Substitutions in a minibinder against a YciI family protein

The target is a YciI family protein from Pseudomonadota.

Target sequence: MNANQPASPEGAPSIASFFIVIATDHPGMSEVRARVRPLHRIWLREHPGHAIYVVHGGPLLDTQGAMDGTLLVVQAAHIDDVHAFVAHDPYVQAGLFAELSVRTWEWTLGRGTS

Starting minibinder: SEEERRRLREFASAVIRIAIEVGDPEFEERVIEFFRAVRRRHGALPGGGTEYTEEDRREGLELVRRFLASR

Predicted complex (target, then binder):
């Protein structure tokens, strides 16, 4: 059975790929993170003007259970849309992260929570 | 229209950016309260996000203008 046909096979924007955004805080940034976190959560929910969908998000934890990073799973047509999105993250704007990377990711297990 | 919806979404990003750049804790708190009120009025969309109205945009921009005028 093959009922799946692309509506616009060339040049059309689509949410086709997933990406992992992973970031690590500078040492000693727990108070900065806590202060900015409400703005970060608003931005994640609103993602205004960006061509992405936030699928998952949450802090990374150190061995003591304290927040020391961020992991996002986002869907977008192009990695450049993800880079534009993360550049406007309040955490990035506040200088929270020592490192941040975006990697293309293929979601195979646990999709649809089945 | 799509242009109108994009403009409304872009105002939220601009308000947040200004709050961070200014770094005034009182203004940050007002911005947080503004967005919490908007969310309470409209709720979350099924795919995430919040659909802003033109009234929300005017209110957010007025919050910024009043703060900048008071400096």
């Amino acid at each position: 059975m093959n009922a799946n046909q692309p509506a616009s096979p060339e040049g059309a924007p689509s949410i086709a790929s997933f990406f992992i955004v992973i970031a690590t805080d500078h040492p000693g940034m727990s108070e900065v993170r806590a202060r900015v976190r409400p703005l970060h959560r608003i931005w994640l929910r609103e993602h205004p003007g960006h061509a992405i969908y936030v699928v998952h998000g949450g802090p990374l934890l150190d061995t003591q259970g304290a927040m020391d990073g961020t992991l996002l799973v986002v869907q977008a047509a192009h990695i450049d849309d993800v880079h534009a999105f993360v550049a406007h993250d309040p955490y990035v704007q506040a200088g929270l992260f020592a490192e941040l990377s975006v990697r293309t990711w293929e979601w195979t297990l646990g999709r649809g929570t089945s | 229209s799509e242009e109108e919806r994009r403009r409304l979404r872009e105002f939220a990003s601009a308000v947040i950016r200004i709050a961070i750049e200014v770094g005034d804790p009182e203004f940050e708190e007002r911005v947080i309260e503004f967005f919490r009120a908007v969310r309470r009025r409209h709720g979350a969309l099924p795919g995430g996000g919040t659909e802003y109205t033109e009234e929300d945009r005017r209110e957010g921009l007025e919050l910024v203008r009043r703060f900048l005028a008071s400096r």

All structures and binding effects described here are computed predictions, and none has been measured.

The first candidate puts tryptophan in place of Glu10, in the binder's first helix. Predicted binding is essentially unchanged. The glutamate has no stable contact with the target, and the much larger indole only grazes target Pro48, so it probably buries little extra surface. Binder Ile16 gains a contact with target Ile42, but the starting design remains the current lead.

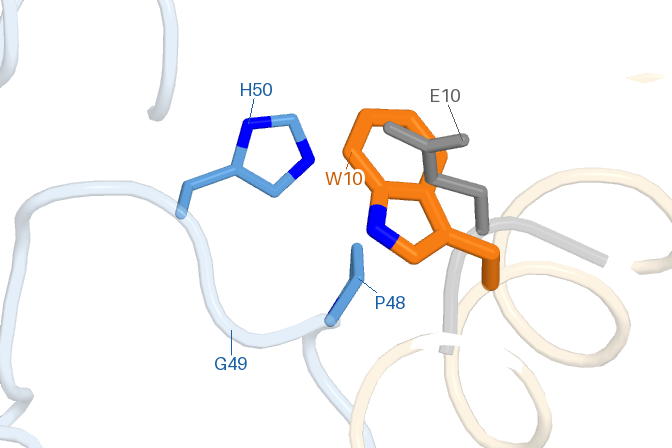
Tryptophan in place of Glu10 near target Pro48, Gly49 and His50, with the old side chain gray, the new one orange and target residues blue. The close-ups each come from a single predicted structure, whose polar contacts are dashed; the description keeps to bonds found in a majority of the models.

Next come two substitutions in the second helix, threonine in place of Glu28 and valine in place of Ile32. Predicted binding is improved. Position 28 trades a salt bridge with target Arg35 for packing against target Leu39. Position 32 keeps target Pro38 and moves from Leu39 to Ile42, while binder Ala19 also reaches Leu39. Shorter side chains may let the helices settle onto this nonpolar patch, though the candidate cannot separate the two effects. Both are carried forward.

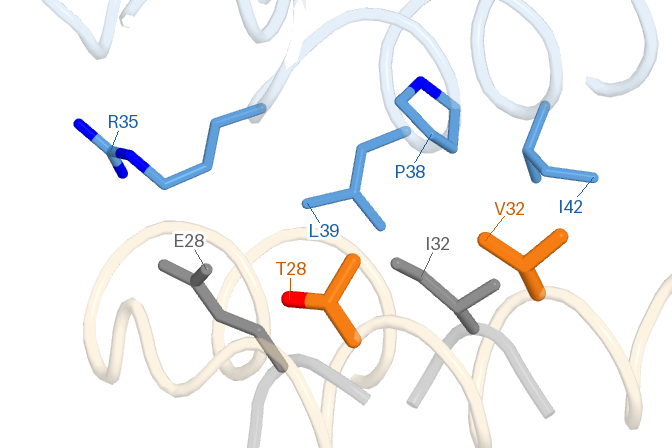
Threonine in place of Glu28 and valine in place of Ile32, with target Arg35, Pro38, Leu39 and Ile42.

With asparagine in place of Arg17, in the first helix, predicted binding stays about the same. Either residue only brushes target Gln93, which may be why removing the charge matters little here. Elsewhere, binder Arg9 meets target Pro48 and binder Arg39 leaves target Arg45. The current lead keeps Arg17.

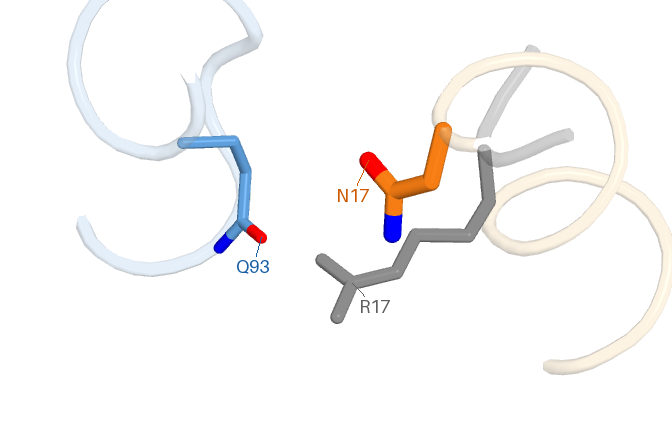
Asparagine in place of Arg17, beside target Gln93.

Another candidate combines glycine in place of Val31, in the second helix, with glutamate in place of Gly49, in the binder's loop. Predicted binding is reduced. In the current lead, Val31 lightly touches target Leu39, and Gly49 makes a backbone-to-backbone hydrogen bond with target Arg45. The candidate has no reliable bound arrangement to compare. Glycine could destabilize the helix, or glutamate could disfavor the loop's shape, and neither is kept.

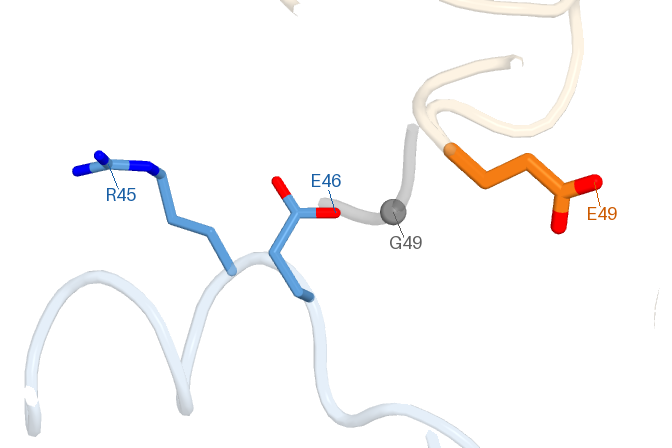
Glutamate in place of binder Gly49, overlaid on the earlier design's pose, with target Arg45 and Glu46.

Tyrosine in place of Ile20, in the first helix, is paired with asparagine in place of binder Gly49. Predicted binding is reduced, and both are dropped. Ile20 rests against target Pro90 and Gln93, but the candidate's placement is too uncertain to assign new contacts. The aromatic ring may be too bulky there, or losing the loop glycine may disturb its backbone bond to target Arg45.

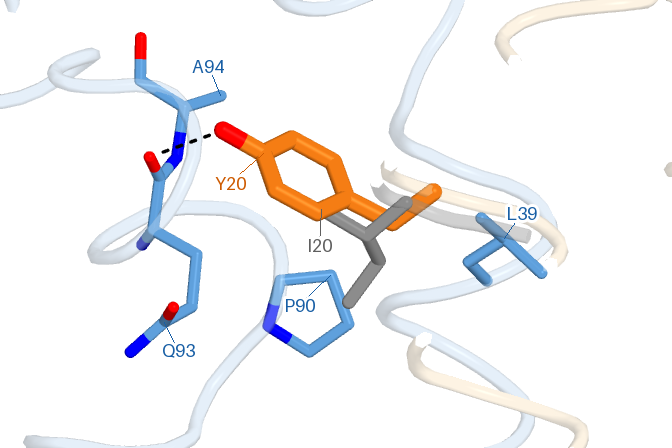
Tyrosine in place of Ile20, with target Leu39, Pro90, Gln93 and Ala94.

Phenylalanine in place of Val31 reduces predicted binding. The valine's light touch on target Leu39 disappears, the ring finds no lasting partner, and the binder shifts. Its Arg9 gains contacts with target Gly49 and His50, but its Arg39, Gly49 and Thr50 lose packing or hydrogen bonds at target Arg45 and Glu46. The ring seems to be accommodated at the expense of the loop's grip, so Val31 stays.

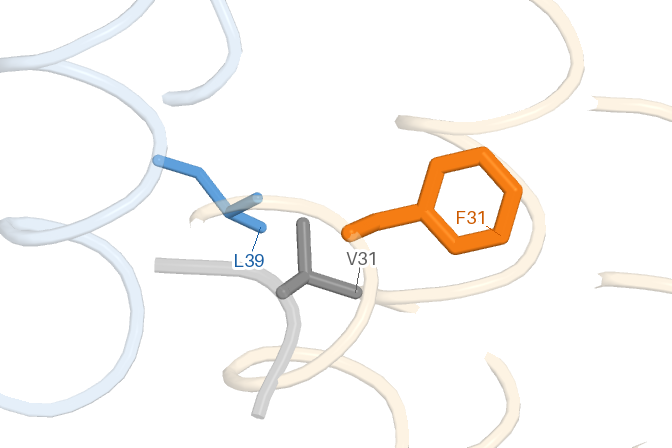
Phenylalanine in place of Val31, near target Leu39.

Serine in place of Gly47, in the binder's loop, leaves predicted binding roughly unchanged. The glycine skims target His47 and Tyr53, whereas the serine skims Ala51 and Ile52. Binder Arg9 and Ile16 gain contacts with target Gly49 and Trp43, respectively, while binder Arg39 and Gly49 let go of target Arg45. These changes may offset one another, and the current lead stands.

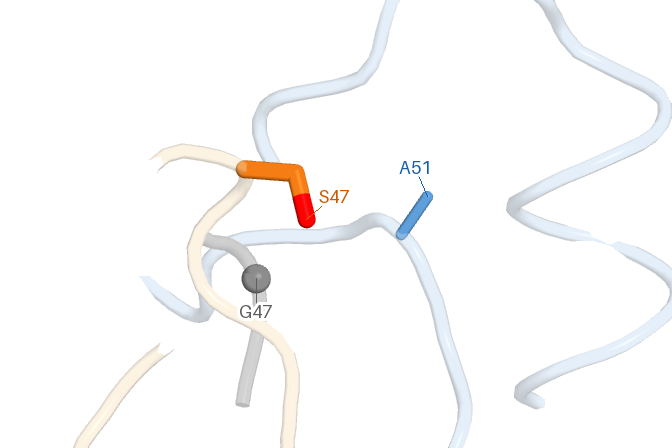
Serine in place of Gly47 near target Ala51, with the old binder overlaid on the new pose.

The next candidate has alanine in place of Phe11, in the first helix. Predicted binding is improved, making this the current lead. Neither residue holds a contact with the target, so the effect is presumably indirect, perhaps through how the binder's helices fit together. Binder Arg9 now packs against target Gly49 and hydrogen-bonds to its backbone, and binder Ile16 gains target Pro90. Meanwhile, binder Thr50 and Tyr52 each lose a hydrogen bond to target Glu46.

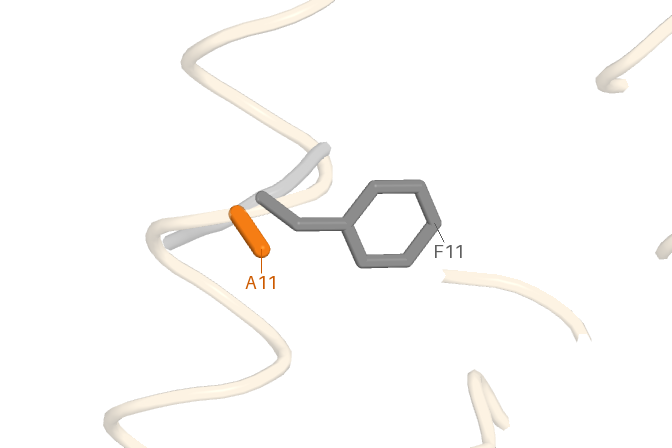
Alanine in place of Phe11, with the old binder overlaid on the new pose and no target residue close enough to draw.

In the third helix, glutamine in place of Asp56 reduces predicted binding. Neither side chain engages the target, yet hydrogen bonds vanish between binder Arg17 and target Gln93 and between the backbones of binder Thr50 and target Glu46. The aspartate's charge may help organize the binder itself, although the contacts do not establish this. Asp56 is retained.

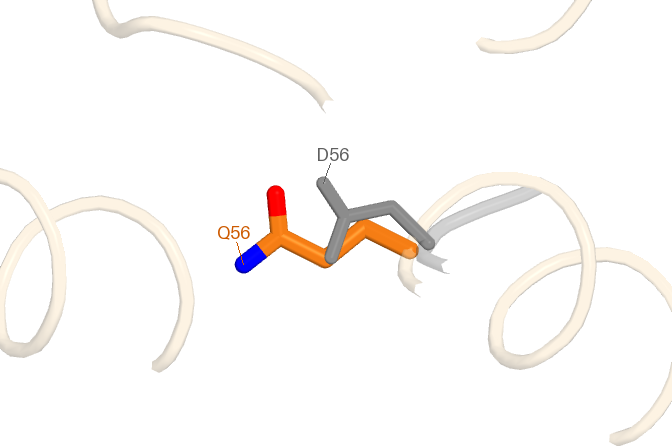
Glutamine in place of Asp56, with no target residue near enough to show.

With alanine in place of Thr28, predicted binding is reduced. In the current lead, the threonine lies against both Pro38 and Leu39 of the target, while alanine reaches only Leu39. A lone methyl group appears too small to cover this patch, and the threonine stays.

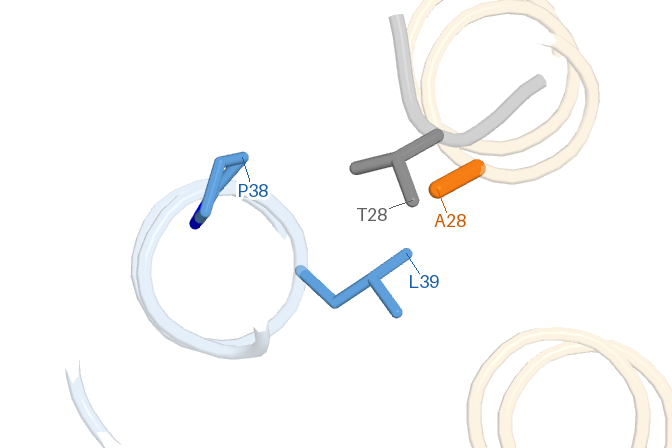
Alanine in place of Thr28, with target Pro38 and Leu39.

Valine in place of Ile20 improves predicted binding. Both residues make a backbone hydrogen bond to target Arg35 and lie against target Pro90 and Ala94, but valine exchanges target Val36 for Gln93. Removing one carbon may ease the fit while preserving a branched, nonpolar surface. The gain comes despite lost hydrogen bonds from binder Arg17 to target Gln93 and from binder Thr50 to target Glu46. Val20 joins the current lead.

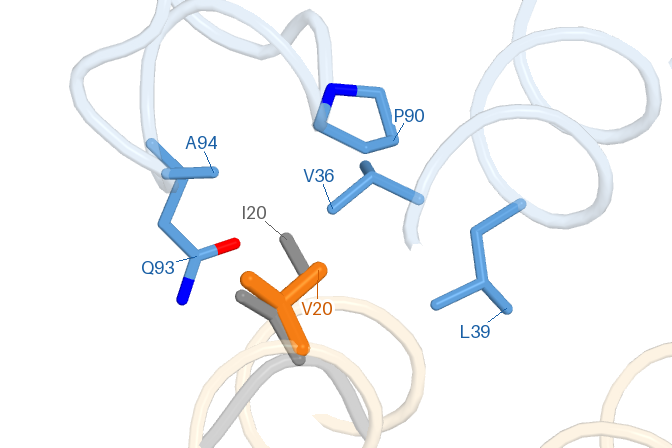
Valine in place of Ile20, among target Val36, Leu39, Pro90, Gln93 and Ala94.

Nearby in the first helix, valine in place of Ile18 reduces predicted binding and is set aside. Neither residue has a persistent target contact, so the interface offers no explanation. The isoleucine might support the binder's own packing.

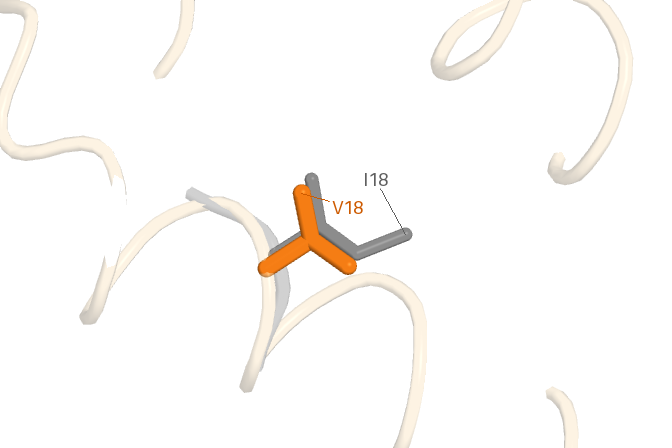
Valine in place of Ile18, with no target residue within drawing range.

Isoleucine in place of Val32 restores the starting residue at that position. Predicted binding is greatly reduced. Both side chains meet target Pro38 and Ile42, so the contacts alone do not explain the drop, but the extra carbon may crowd a close fit. This single substitution shows that valine matters in the current lead and suggests it contributed when it arrived with Thr28. Val32 is kept.

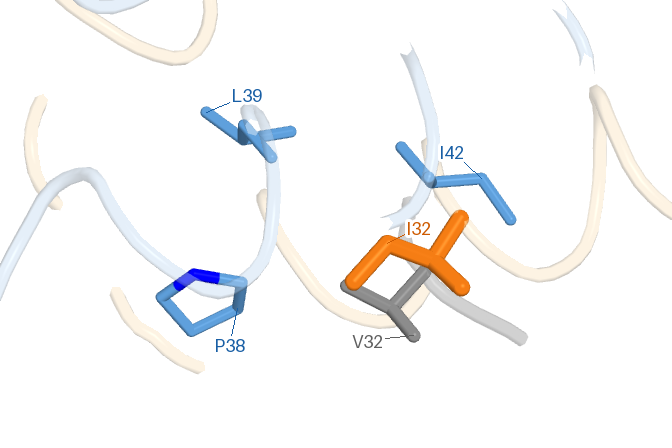
Isoleucine in place of Val32, with target Pro38, Leu39 and Ile42.

Tyrosine in place of Thr28, together with serine in place of Gly47, sharply reduces predicted binding. In the current lead, Thr28 sits against target Leu39, and Gly47 grazes target His47, Ile52 and Tyr53. The candidate cannot be placed on the target with confidence. Since the serine made little difference on an earlier lead, the bulky tyrosine is the likelier cause, though it is not tested alone. Neither is adopted.

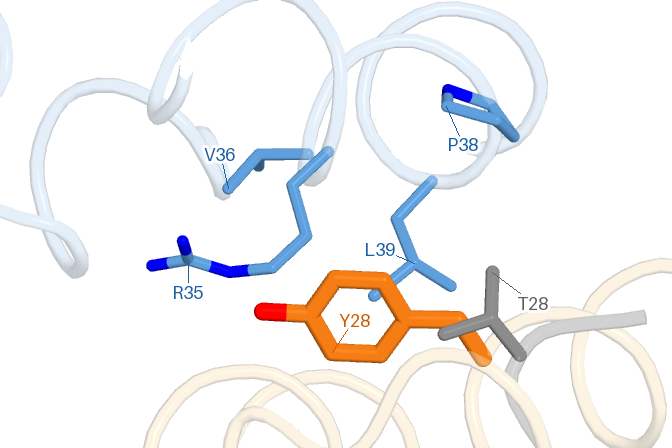
Tyrosine in place of Thr28, with target Arg35, Val36, Pro38 and Leu39.

For asparagine in place of Arg17 plus leucine in place of Val20, predicted binding is greatly reduced. Arg17 by now packs against target Gln93 and makes a backbone hydrogen bond to it, whereas asparagine hardly reaches it. Leucine keeps target Pro90, Gln93 and Ala94 and adds Val36, but loses the backbone bond to target Arg35. Binder Ile16 also gains target Leu39. Leucine may wedge the helix outward, or Arg17 may matter more than it did earlier. The current lead stays as it is.

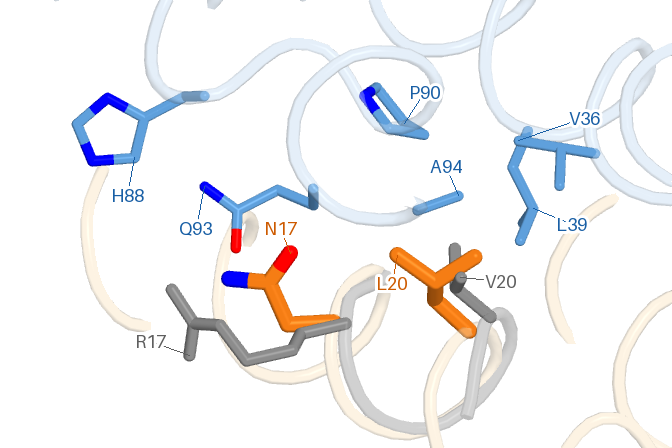
Leucine in place of Val20 and asparagine in place of Arg17, with target residues including Val36, Pro90, Gln93 and Ala94.

Predicted binding is about unchanged with serine in place of Val20. Of the valine's target partners, serine keeps only Pro90, and binder Thr28 loses target Leu39. However, binder Ile16 and Val32 both pick up Leu39, and binder Tyr52 hydrogen-bonds to target Glu46. A small polar residue seems tolerable because other contacts compensate. The current lead retains valine.

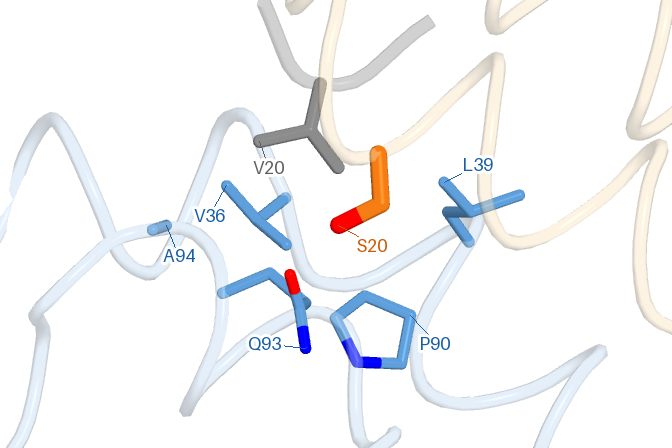
Serine in place of Val20, among target Val36, Leu39, Pro90, Gln93 and Ala94.

Methionine in place of Val31 strongly reduces predicted binding. The valine now packs against target Leu39, while the longer methionine makes only glancing contact. As with phenylalanine, a larger hydrophobic side chain gives less contact, suggesting that the site suits a compact one. Val31 remains.

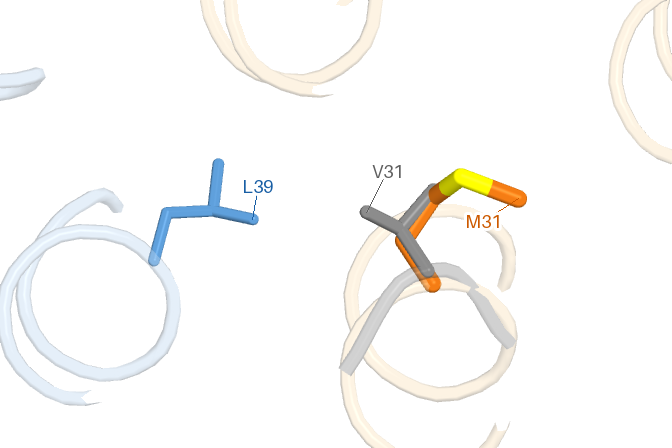
Methionine in place of Val31, beside target Leu39.

Threonine in place of Ile16 and aspartate in place of Glu21, both in the first helix, leave predicted binding essentially unchanged. Position 16 keeps target Pro90 but trades packing on target Trp43 for a hydrogen bond to Gln93, and position 21 loses its faint touch on Gln93. Binder Ser13 and Thr50 gain hydrogen bonds to target Gln93 and Glu46, respectively, while binder Arg9 leaves target Pro48. The new polar bonds may merely repay the lost packing. Neither substitution is carried forward.

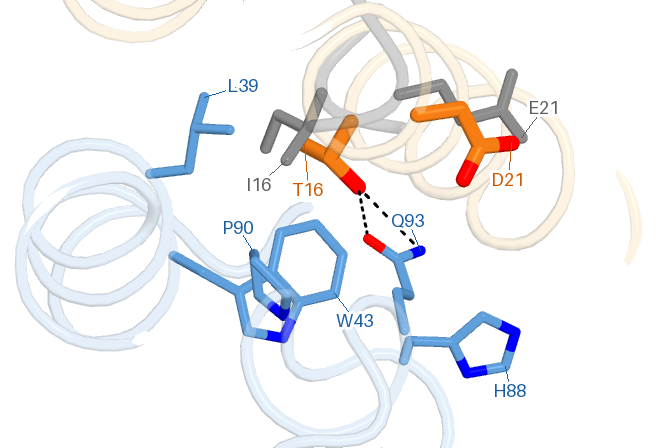
Threonine in place of Ile16 and aspartate in place of Glu21, with target residues including Trp43, Pro90 and Gln93.

In the same helix, leucine in place of Ala12 is combined with alanine in place of Ser13. Predicted binding is improved, and both are kept. Leucine maintains the contact with target Pro48 using a larger nonpolar side chain. Ser13 only brushes target Trp43 and His88, whereas Ala13 joins the packing on Pro48. Binder Tyr52 also regains its hydrogen bond to target Glu46. Better coverage of the proline ring is a plausible reason, but neither substitution can be credited alone.

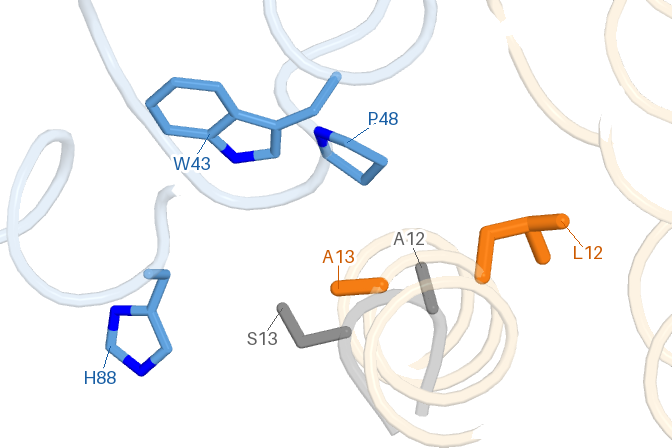
Leucine in place of Ala12 and alanine in place of Ser13, with target Trp43, Pro48 and His88.

That candidate is the best design overall, with predicted binding greatly improved over the start and a confidently modelled interface. It carries Ala11, Leu12, Ala13, Val20, Thr28 and Val32.

Final sequence: SEEERRRLREALAAVIRIAVEVGDPEFTERVVEFFRAVRRRHGALPGGGTEYTEEDRREGLELVRRFLASR

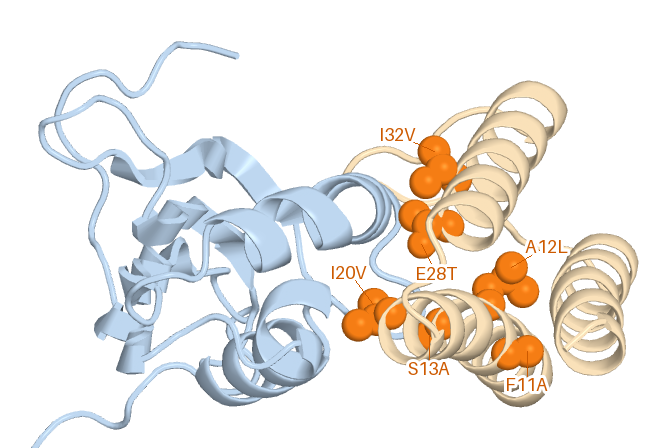
The whole final complex, with the target pale blue, the binder pale orange and side chains that differ from the start as orange spheres.

Against this target, the predictions favor closely fitted, mostly nonpolar packing. Target Pro38, Leu39 and Ile42 are best met by compact, beta-branched residues at binder positions 28, 31 and 32, supported by Ala19 and Phe35. Binder position 20, facing target Pro90 and Gln93, favors a small residue, with valine and serine about equal. Target Pro48 accepts broader coverage from binder Arg9, Leu12, Ala13 and Ile16, the last also reaching target Trp43.

Polar contacts complete the favored interface. Binder Arg17 engages target Gln93, binder Arg39 forms a salt bridge with target Glu46, and binder Tyr52 hydrogen-bonds to the same glutamate. The binder's loop glycines, Gly47 and Gly49, make backbone hydrogen bonds to target His47 and Arg45, respectively. Binder Arg36 and Arg39 also lie near that positively charged Arg45, a possible repulsion that remains untested.

The predictions argue against extra bulk at binder positions 31 and 32 and against trimming position 28 to alanine. With less certainty, because the substitutions came in pairs, they disfavor tyrosine at 28, leucine or tyrosine at 20, glycine at 31 and replacing binder Gly49. Positions without direct target contact count too, and there the predictions favor alanine at 11 while keeping Ile18 and Asp56.